Target: Methyltransferase type 11 domain-containing protein, from Magnetospirillum: MKLNLGCGRDRRPGYVNVDKYATFAPDRVVDLEAPPWPFPDGAVDEIVLHHVLEHLGQSTEVFLAIIRELYRVLKPGGVAEITVPHPRSDLFLGDPTHVRAITPAMFQLMSRKNCAEFERAGTPHSQLATVLEVDFEVTQVRNRLAPAWAQRAERERWTQAQVREAADTYNNVIEEIFITLRKVA
Starting nanobody, the first reference: QVQLQESGGGLVQAGDSLRLSCAASGRISGNYVIGWFRQAPGKEREFVAGILLIFELRHYADFVKGRFTISRDNVKNTVYLQMNSLKPEDTAVYYCAANNLGLINYNDEEYYYWGQGTQVTVSS

Backbone model:
């Protein structure tokens, strides 16, 4: 089973299209902030969260409940494909319904391997894999530049180092982040 | 612009230790990964160890786990690779590299900044 969570008008063939609002005519009407989700444990091969996760879990308790549900419904080896606006983009900052900045690094705290390394090294970080009883691995991170910056980089024949320096220095250079999150076990 | 400079390479005997240093200049944020790669003559460049700065999260290639330790000096922009129990097979040019993706990637194509390399030679 494949889920397209928070589908809005972006219906995906071969997916169960899920949204909170019946007006989008989803395959299932579900409030993702009201667990448990109406899906069996380990039933899902793939979850798509395209511009959804930044709208969820203004409170930590709700956000962490959503993470537990993502883990619960995924099969071992199942993946979540997450797309979010970059936290320093006007695409994120300009929408009052964006309640949480999402970064790739936060998911590193949800890996049992990484939490074991934190314990071994004695580093004082939130061990969310232990607290939530989850085990995720970030397997890929990609960024998309804002079109104007992508065009400038191409026109001026920027190296990757120059592109990354601009992204580190200025707001509005990276527009979107793509994160692939895999359930380990 | 981030610039990386390796130091600490040299000629040693099997069983010896060496510490490599990677000095970074320029703007480095917590989302950076600093990695060590190595390349022996006629071989492809391979991942050795990496550190994600925000959490000091450390990953090691299977072949060096337990013998090498990556660390960071929080006061300096310097990352170290402590290499113990060196073997002739560890002979290579060691490179420091960086990316800002928040992911310790084992693929060298995902690193944007590279040092010039430092030679490590381990004689039997």
């Amino acid at each position: 089973m494949k889920l397209n969570l928070g589908c809005g008008r972006d219906r995906r063939p071969g997916y169960v299209n899920v949204d909170k609002y019946a007006t989008f005519a989803p395959d299932r009407v579900v409030d993702l902030e009201a667990p448990p989700w109406p899906f069996p444990d380990g039933a899902v091969d793939e979850i798509v969260l395209h511009h959804v996760l930044e709208h969820l879990g203004q409170s930590t308790e709700v956000f962490l409940a959503i993470i537990r549900e993502l883990y619960r419904v995924l099969k071992p080896g199942g993946v979540a494909e997450i797309t979010v606006p970059h936290p320093r983009s006007d695409l994120f900052l300009g929408d009052p319904t964006h309640v949480r900045a999402i970064t790739p690094a936060m998911f590193q705290l949800m890996s049992r391997k990484n939490c074991a390394e934190f314990e071994r090294a004695g580093t004082p970080h939130s061990q969310l894999a232990t607290v939530l009883e989850v085990d995720f691995e970030v397997t890929q991170v990609r960024n998309r530049l804002a079109p104007a910056w992508a065009q400038r980089a191409e026109r001026e024949r920027w190296t990757q180092a120059q592109v990354r320096e601009a992204a580190d220095t200025y707001n509005n250079v990276i527009e979107e982040i793509f994160i692939t999150l895999r359930k380990v076990a | 612009q981030v610039q990386l400079q390796e130091s600490g390479g040299g000629l040693v005997q099997a069983g010896d230790s060496l510490r490599l240093s990677c000095a970074a200049s320029g703007r480095i944020s917590g989302n950076y990964v600093i990695g060590w790669f190595r390349q022996a003559p006629g071989k492809e460049r391979e991942f050795v160890a990496g550190i994600l700065l925000i959490f000091e999260l450390r990953h090691y290639a299977d072949f060096v786990k337990g013998r090498f330790t990556i660390s960071r000096d929080n006061v300096k922009n310097t990352v170290y690779l402590q290499m113990n129990s060196l073997k002739p097979e560890d002979t290579a040019v060691y490179y420091c590299a960086a990316n800002n993706l928040g992911l310790i990637n084992y693929n060298d194509e995902e690193y944007y900044y590279w040092g010039q390399g430092t030679q490590v030679t381990v004689s039997s």
Every structure and every outcome discussed here is a computer prediction; no assay has tested any of it.

## N100->W

Q: N100 sits in CDR3 of the binder (residues are counted straight along each chain, not by an antibody scheme). In the reference it hydrogen-bonds to the target's D168. If you try N100->W, what outcome for binding would you anticipate?

A: A large decline, by prediction. The asparagine's hydrogen bond to D168 is the contact at stake, and with tryptophan the model no longer settles on a binding arrangement it trusts, so there are no new contacts to read. A likely reason is size: tryptophan is far bulkier than asparagine, and this spot may have little room for it. The reference keeps N100.

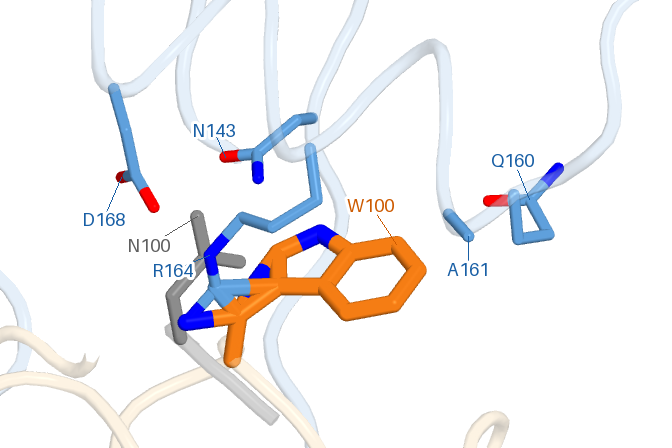
Close-up of N100->W, with the old side chain in gray, the new one in orange and the target's N143, Q160, A161, R164 and D168 in blue. Dashes in these pictures mark polar contacts in a single prediction; some don't hold up in repeat predictions, and the text doesn't count them.

## N31->Q

Q: N31, in CDR1, makes only a marginal contact with the target's A105. Is N31->Q favourable or unfavourable for binding?

A: Neither; it is predicted to be neutral. The glutamine still grazes A105 and now reaches the target's T103 as well, but just as lightly. That fits the chemistry: both side chains are uncharged amides, and glutamine is merely one carbon longer. A slight contact traded for two slight contacts probably gives binding little to gain or lose. The reference stays as it is.

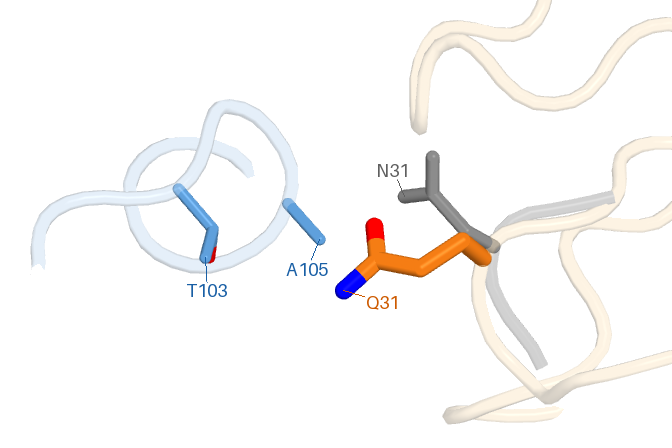
Close-up of N31->Q, with the target's T103 and A105.

## N100->Y

Q: Back to N100 in CDR3, and its hydrogen bond to the target's D168. Tyrosine is large and aromatic, but unlike tryptophan it carries a hydroxyl. Does N100->Y reduce binding to the target?

A: Yes, and the predicted loss is large. Once more the model finds no arrangement it can stand behind, so whether the hydroxyl could replace the asparagine's bond to D168 cannot be seen. What tyrosine shares with tryptophan is a big aromatic ring, so bulk remains the simplest inference for both candidates. N100 stays in the reference.

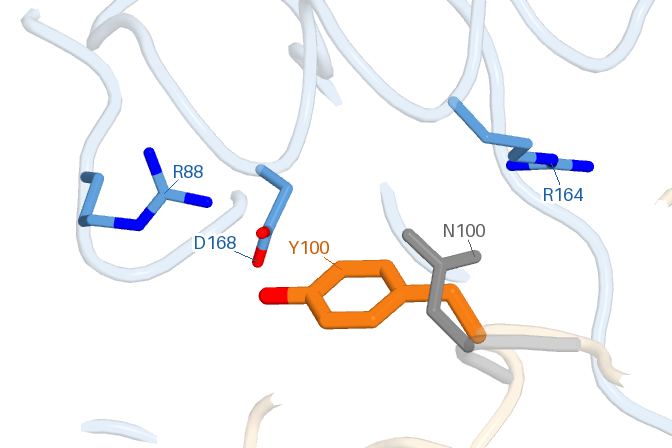
Close-up of N100->Y, with the target's R88, R164 and D168.

## L52->N

Q: L52 belongs to CDR2 and only brushes the target's Q108. If you try L52->N, a greasy side chain exchanged for a polar one of similar size, what would you anticipate?

A: A decline, and a large one in the prediction. The model loses confidence in how the candidate docks at all. The old contact with Q108 is too slight to account for so big a drop, so the contacts do not explain this result. One can say only that the edit removes a hydrophobic side chain, and that this position may need one for reasons the interface does not show. L52 is kept.

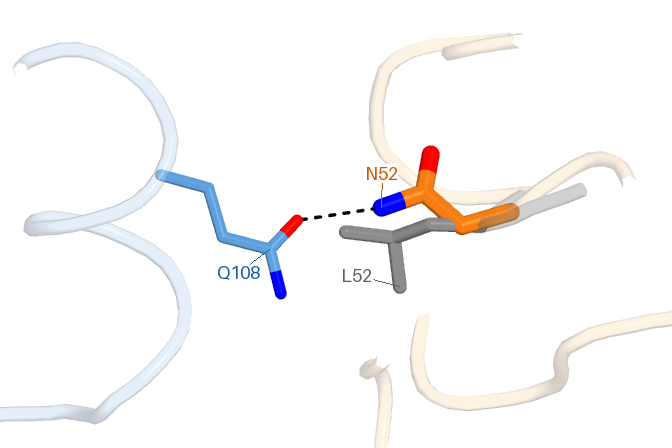
Close-up of L52->N, with the target's Q108.

## N99->D

Q: N99 lies in CDR3, next to N100, and has no lasting contact with the target in the reference. Aspartate is almost the same size but carries a negative charge. Is N99->D favourable or unfavourable for binding?

A: Favourable, by prediction. The new D99 forms a salt bridge with the target's R164, where the asparagine had nothing. Elsewhere, the binder's Q1 now packs against the target's E165, and Y113 hydrogen-bonds to the backbone of that same residue. The likely reason is charge: an acid facing an arginine gains an attraction that a neutral amide cannot offer. N99->D is carried forward, and the reference now has D99.

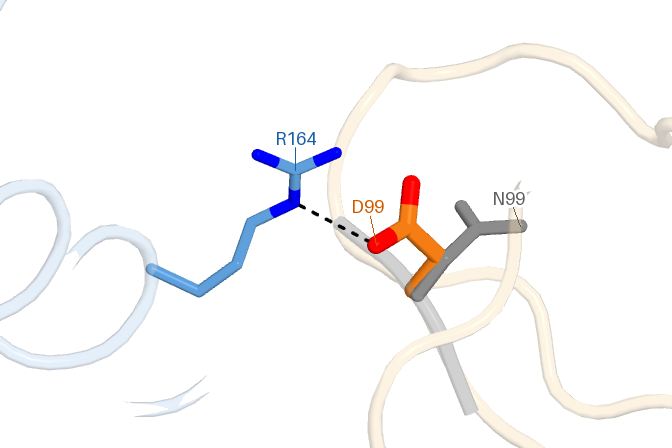
Close-up of N99->D, with the target's R164.

## G102->E

Q: G102, also in CDR3, has no side chain, but its backbone hydrogen-bonds to the target's Q108. Does G102->E reduce binding?

A: No, it is predicted to increase it. The backbone bond to Q108 survives, and the new side chain packs against the target's P104. Other contacts shift: the binder's I54 now packs on A105 and Y112 on A161, while Y113 gives up its hydrogen bonds to the backbones of A161 and E165. On balance the candidate comes out ahead, plausibly because glutamate supplies a side chain to touch the target where glycine has none. No partner for its charge appears here. The reference now carries D99 and E102.

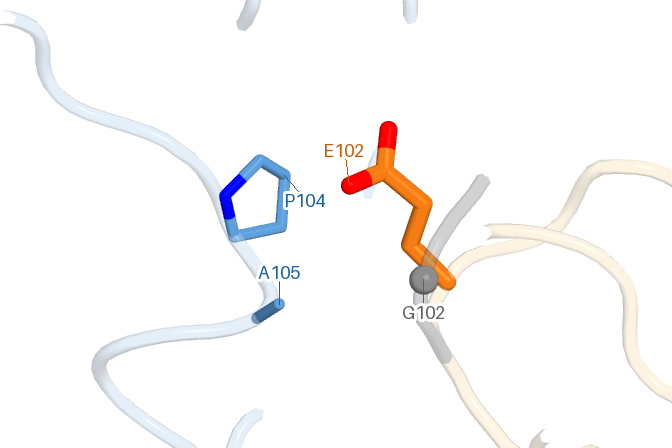
Close-up of G102->E, with the target's P104 and A105.

## L52->F

Q: In the current reference, L52 of CDR2 packs on the target's Q108. Phenylalanine is also hydrophobic, but larger and aromatic. If you try L52->F, what would you anticipate?

A: Essentially no change in predicted binding. F52 keeps the packing on Q108 and adds A105, while D99 also comes to pack on R164. These extra contacts bring no visible benefit, a reminder that more contacts need not mean a better candidate. Both side chains are hydrophobic, which may be why the swap is tolerated. The reference keeps L52.

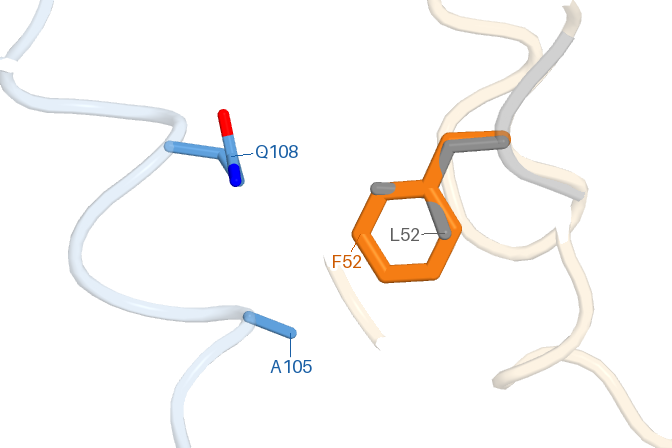
Close-up of L52->F, with the target's A105 and Q108.

## L57->Y

Q: L57, in CDR2, packs against the target's Q108, N114 and F118. Is L57->Y favourable or unfavourable for binding?

A: Unfavourable, with a large predicted loss. The tyrosine candidate gives no docking arrangement the model trusts, so the fate of those three contacts is unknown. Tyrosine is bulkier than leucine and brings a polar hydroxyl to a place where a compact greasy side chain had been packing; either difference could be to blame, and this candidate cannot separate them. L57 stays.

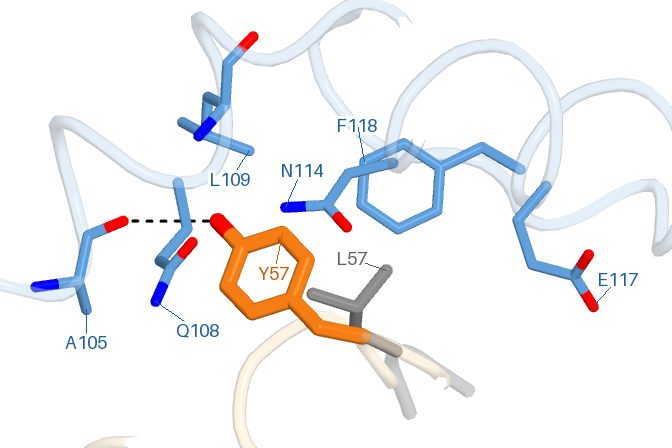
Close-up of L57->Y, with the target's A105, Q108, L109, N114, E117 and F118.

## Y106->F

Q: Y106, in CDR3, hydrogen-bonds to the target's K113. Phenylalanine keeps the ring and drops only the hydroxyl. Does Y106->F reduce binding?

A: Yes, it is predicted to reduce it. F106 has no steady contact with the target, so the bond to K113 is gone, and the binder's R58 also stops packing on the target's E117. Because the hydroxyl is the only thing removed, its loss is the natural explanation: a bare ring cannot hydrogen-bond to lysine the way tyrosine does. The reference keeps Y106.

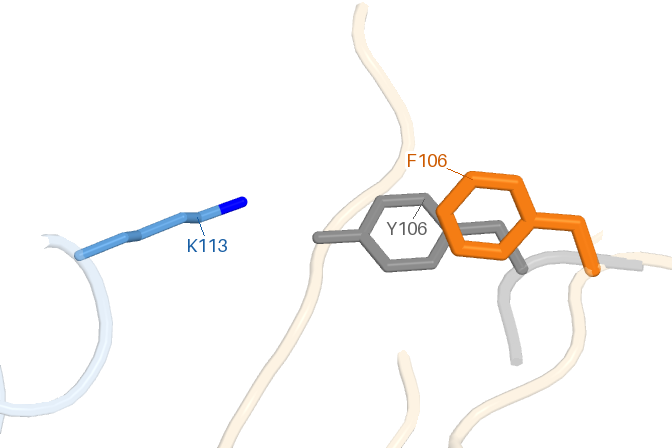
Close-up of Y106->F, with the target's K113.

## D99->W

Q: The reference's D99 in CDR3 holds a salt bridge with the target's R164. If you try D99->W, giving up the charge for a large aromatic ring, what would you anticipate?

A: A large decline in predicted binding. The model no longer commits to a pose, so no contact by W99 can be described. Tryptophan is neutral and cannot form the salt bridge, and it is also much larger than aspartate. Lost charge and added bulk are both reasonable suspects. D99 remains.

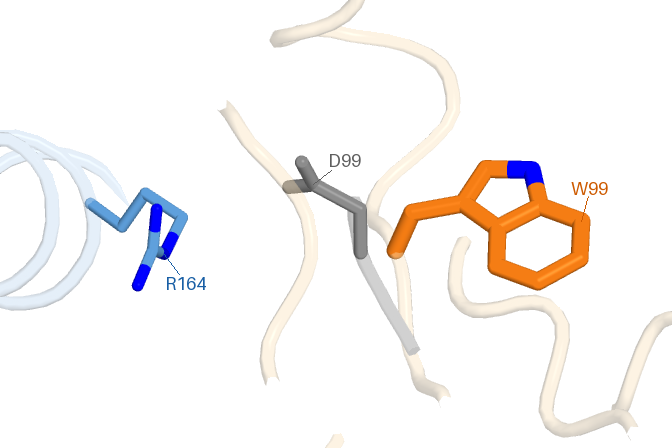
Close-up of D99->W, with the target's R164.

## N100->R

Q: N100 once more, still hydrogen-bonded to the target's D168. Arginine is long and positively charged, and D168 is an acid. Is N100->R favourable or unfavourable for binding?

A: Unfavourable, by prediction, even though R100 does form a salt bridge with D168. It also packs on the target's R164 and sits near the target's R88, and both of those carry its own positive charge. Around it, D99, E102 and Y113 gain packing on R164, V141 and A161, while F55 loses its packing on Q108 and Y106 its hydrogen bond to K113. Repulsion between like charges may cancel what the salt bridge earns, and arginine is again much larger than asparagine. The reference keeps N100.

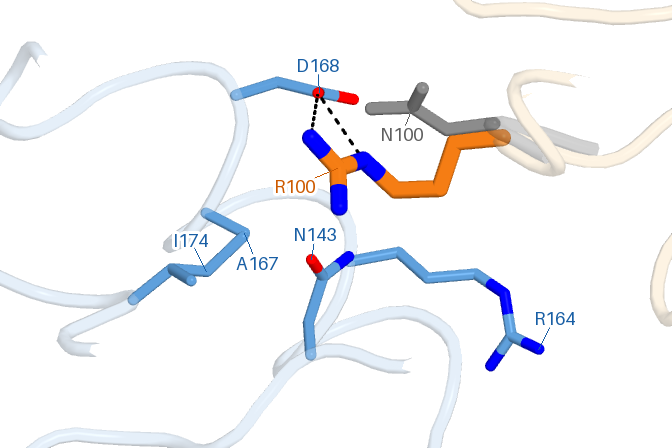
Close-up of N100->R, with the target's N143, R164, A167, D168 and I174.

## D99->G

Q: Glycine would strip D99 of its side chain altogether, without adding any bulk. Does D99->G reduce binding?

A: Yes, and by a large margin in the prediction. The salt bridge with the target's R164 disappears and G99 makes no steady contact of its own. Losses spread further: Y32 no longer packs on D168, and neither L52 nor F55 packs on Q108. The missing negative charge is the plainest reason, though glycine's extra flexibility in the loop could add to it. D99 stays.

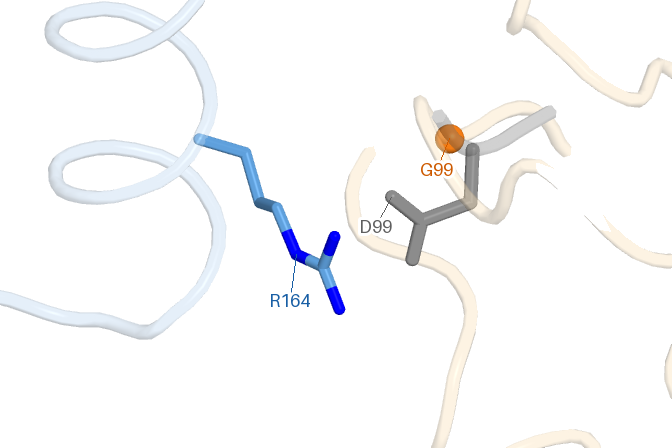
Close-up of D99->G, with the target's R164.

## L103->Y

Q: L103, in CDR3, packs on the target's V138, Q140 and V141, which lie along a strand. If you try L103->Y, what would you anticipate?

A: An improvement in predicted binding. Y103 keeps all three contacts and adds T139 between them. Nearby, D99 now packs on R164 as well as bridging to it, and the side chain of E102 packs on A105 and hydrogen-bonds to its backbone; in exchange, I54 lets go of A105 and the backbone of E102 loses its bond to Q108. A larger aromatic side chain probably covers more of the strand than leucine can. The edit is carried forward, so the reference holds D99, E102 and Y103.

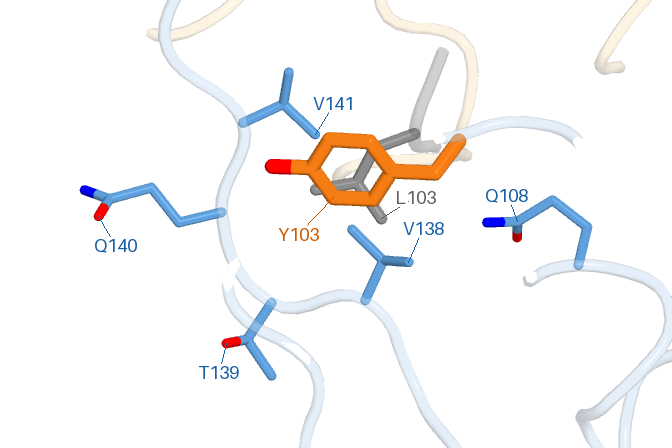
Close-up of L103->Y, with the target's Q108, V138, T139, Q140 and V141.

## L52->F, with Y103 in place

Q: L52 still packs on the target's Q108, but its surroundings in CDR3 have changed. Is L52->F now favourable or unfavourable for binding?

A: Neither; the prediction is again neutral. F52 packs on Q108 and A105, as it did before, while E102 loses its hydrogen bond to the backbone of A105. A small gain beside a small loss is consistent with no net change, and one hydrophobic side chain again stands in for another. L52 stays in the reference.

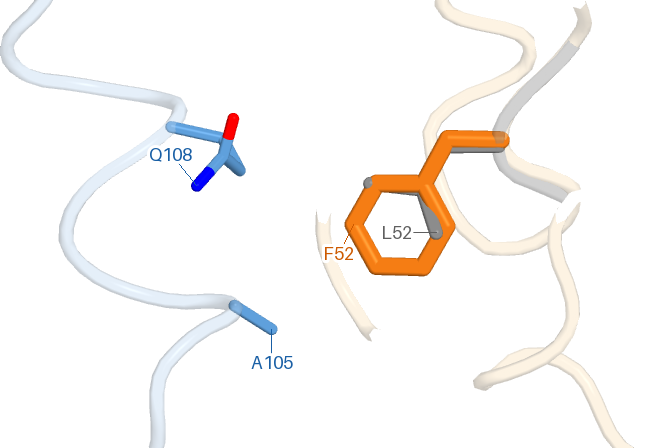
Close-up of L52->F in the newer reference, with the target's A105 and Q108.

## Y112->Q

Q: Y112, near the end of CDR3, packs on the target's Q160, A161 and R164, and its side chain hydrogen-bonds to the backbone of A161. Glutamine is polar too, but has no ring. Does Y112->Q reduce binding?

A: Yes, it is predicted to reduce it. Q112 keeps only the packing on Q160. The contacts with A161 and R164 go, Q1 also leaves A161, and the binder's E110 loses its salt bridge with the target's R142. Glutamine can hydrogen-bond in principle, so the likelier loss is the broad aromatic surface. The reference keeps Y112.

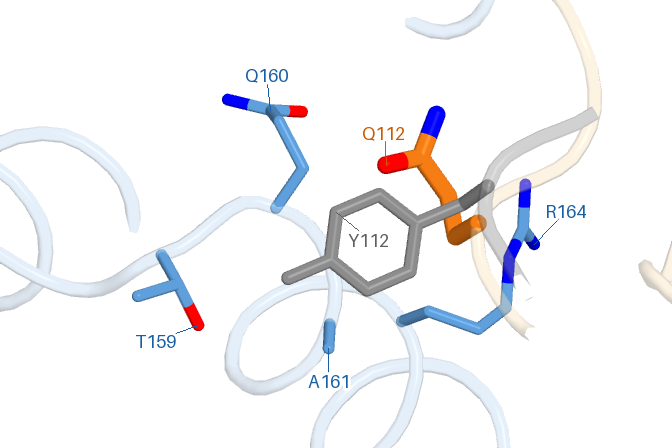
Close-up of Y112->Q, with the target's T159, Q160, A161 and R164.

## The best design

The last reference is the overall best: the starting nanobody with N99->D/G102->E/L103->Y. It is predicted to bind far better than the start.

Final nanobody: QVQLQESGGGLVQAGDSLRLSCAASGRISGNYVIGWFRQAPGKEREFVAGILLIFELRHYADFVKGRFTISRDNVKNTVYLQMNSLKPEDTAVYYCAADNLEYINYNDEEYYYWGQGTQVTVSS

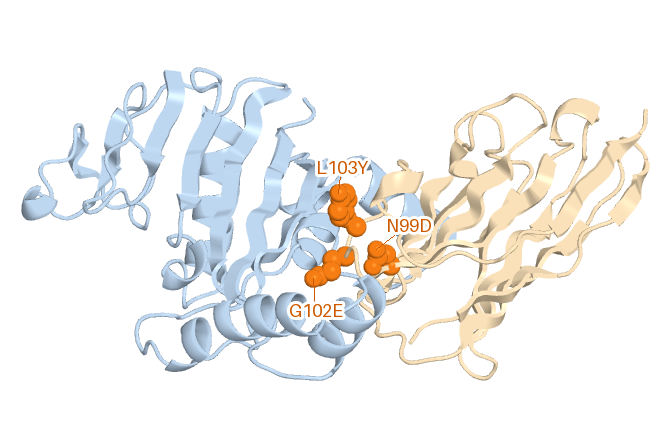
The whole final complex, with the target in pale blue, the binder in pale orange and the side chains that differ from the start as orange spheres.

## What this target wants from a binder

The predictions favor a CDR3 that matches its charge to the target's. Position 99 wants an acid to meet R164: aspartate improves on asparagine, while tryptophan and glycine both cost a great deal. Next door, position 100 wants to remain a small, neutral asparagine bonded to D168. Tryptophan, tyrosine and arginine all do worse there, and arginine's salt bridge with D168 does not rescue it.

Further along the loop, glutamate at 102 is favored over glycine, apparently for the contact its side chain makes around P104 and A105. Position 103 favors a broad aromatic side chain along the strand from V138 to V141. Position 106 needs tyrosine's hydroxyl for K113, and position 112 favors tyrosine over glutamine against A161 and R164.

In CDR2, leucine at 57 is best left alone beside N114 and F118, at least as far as tyrosine is concerned. Position 52 accepts leucine or phenylalanine but not asparagine, so keep it hydrophobic. In CDR1, position 31 makes little difference between asparagine and glutamine.

Other contacts, such as F55 against A105, L109 and F118, Y32 with D168 and H59 with N114, look important in the final model, but no edit tests them. What the predictions warn against is bulk at 100, loss of the acid at 99, and polarity at 52.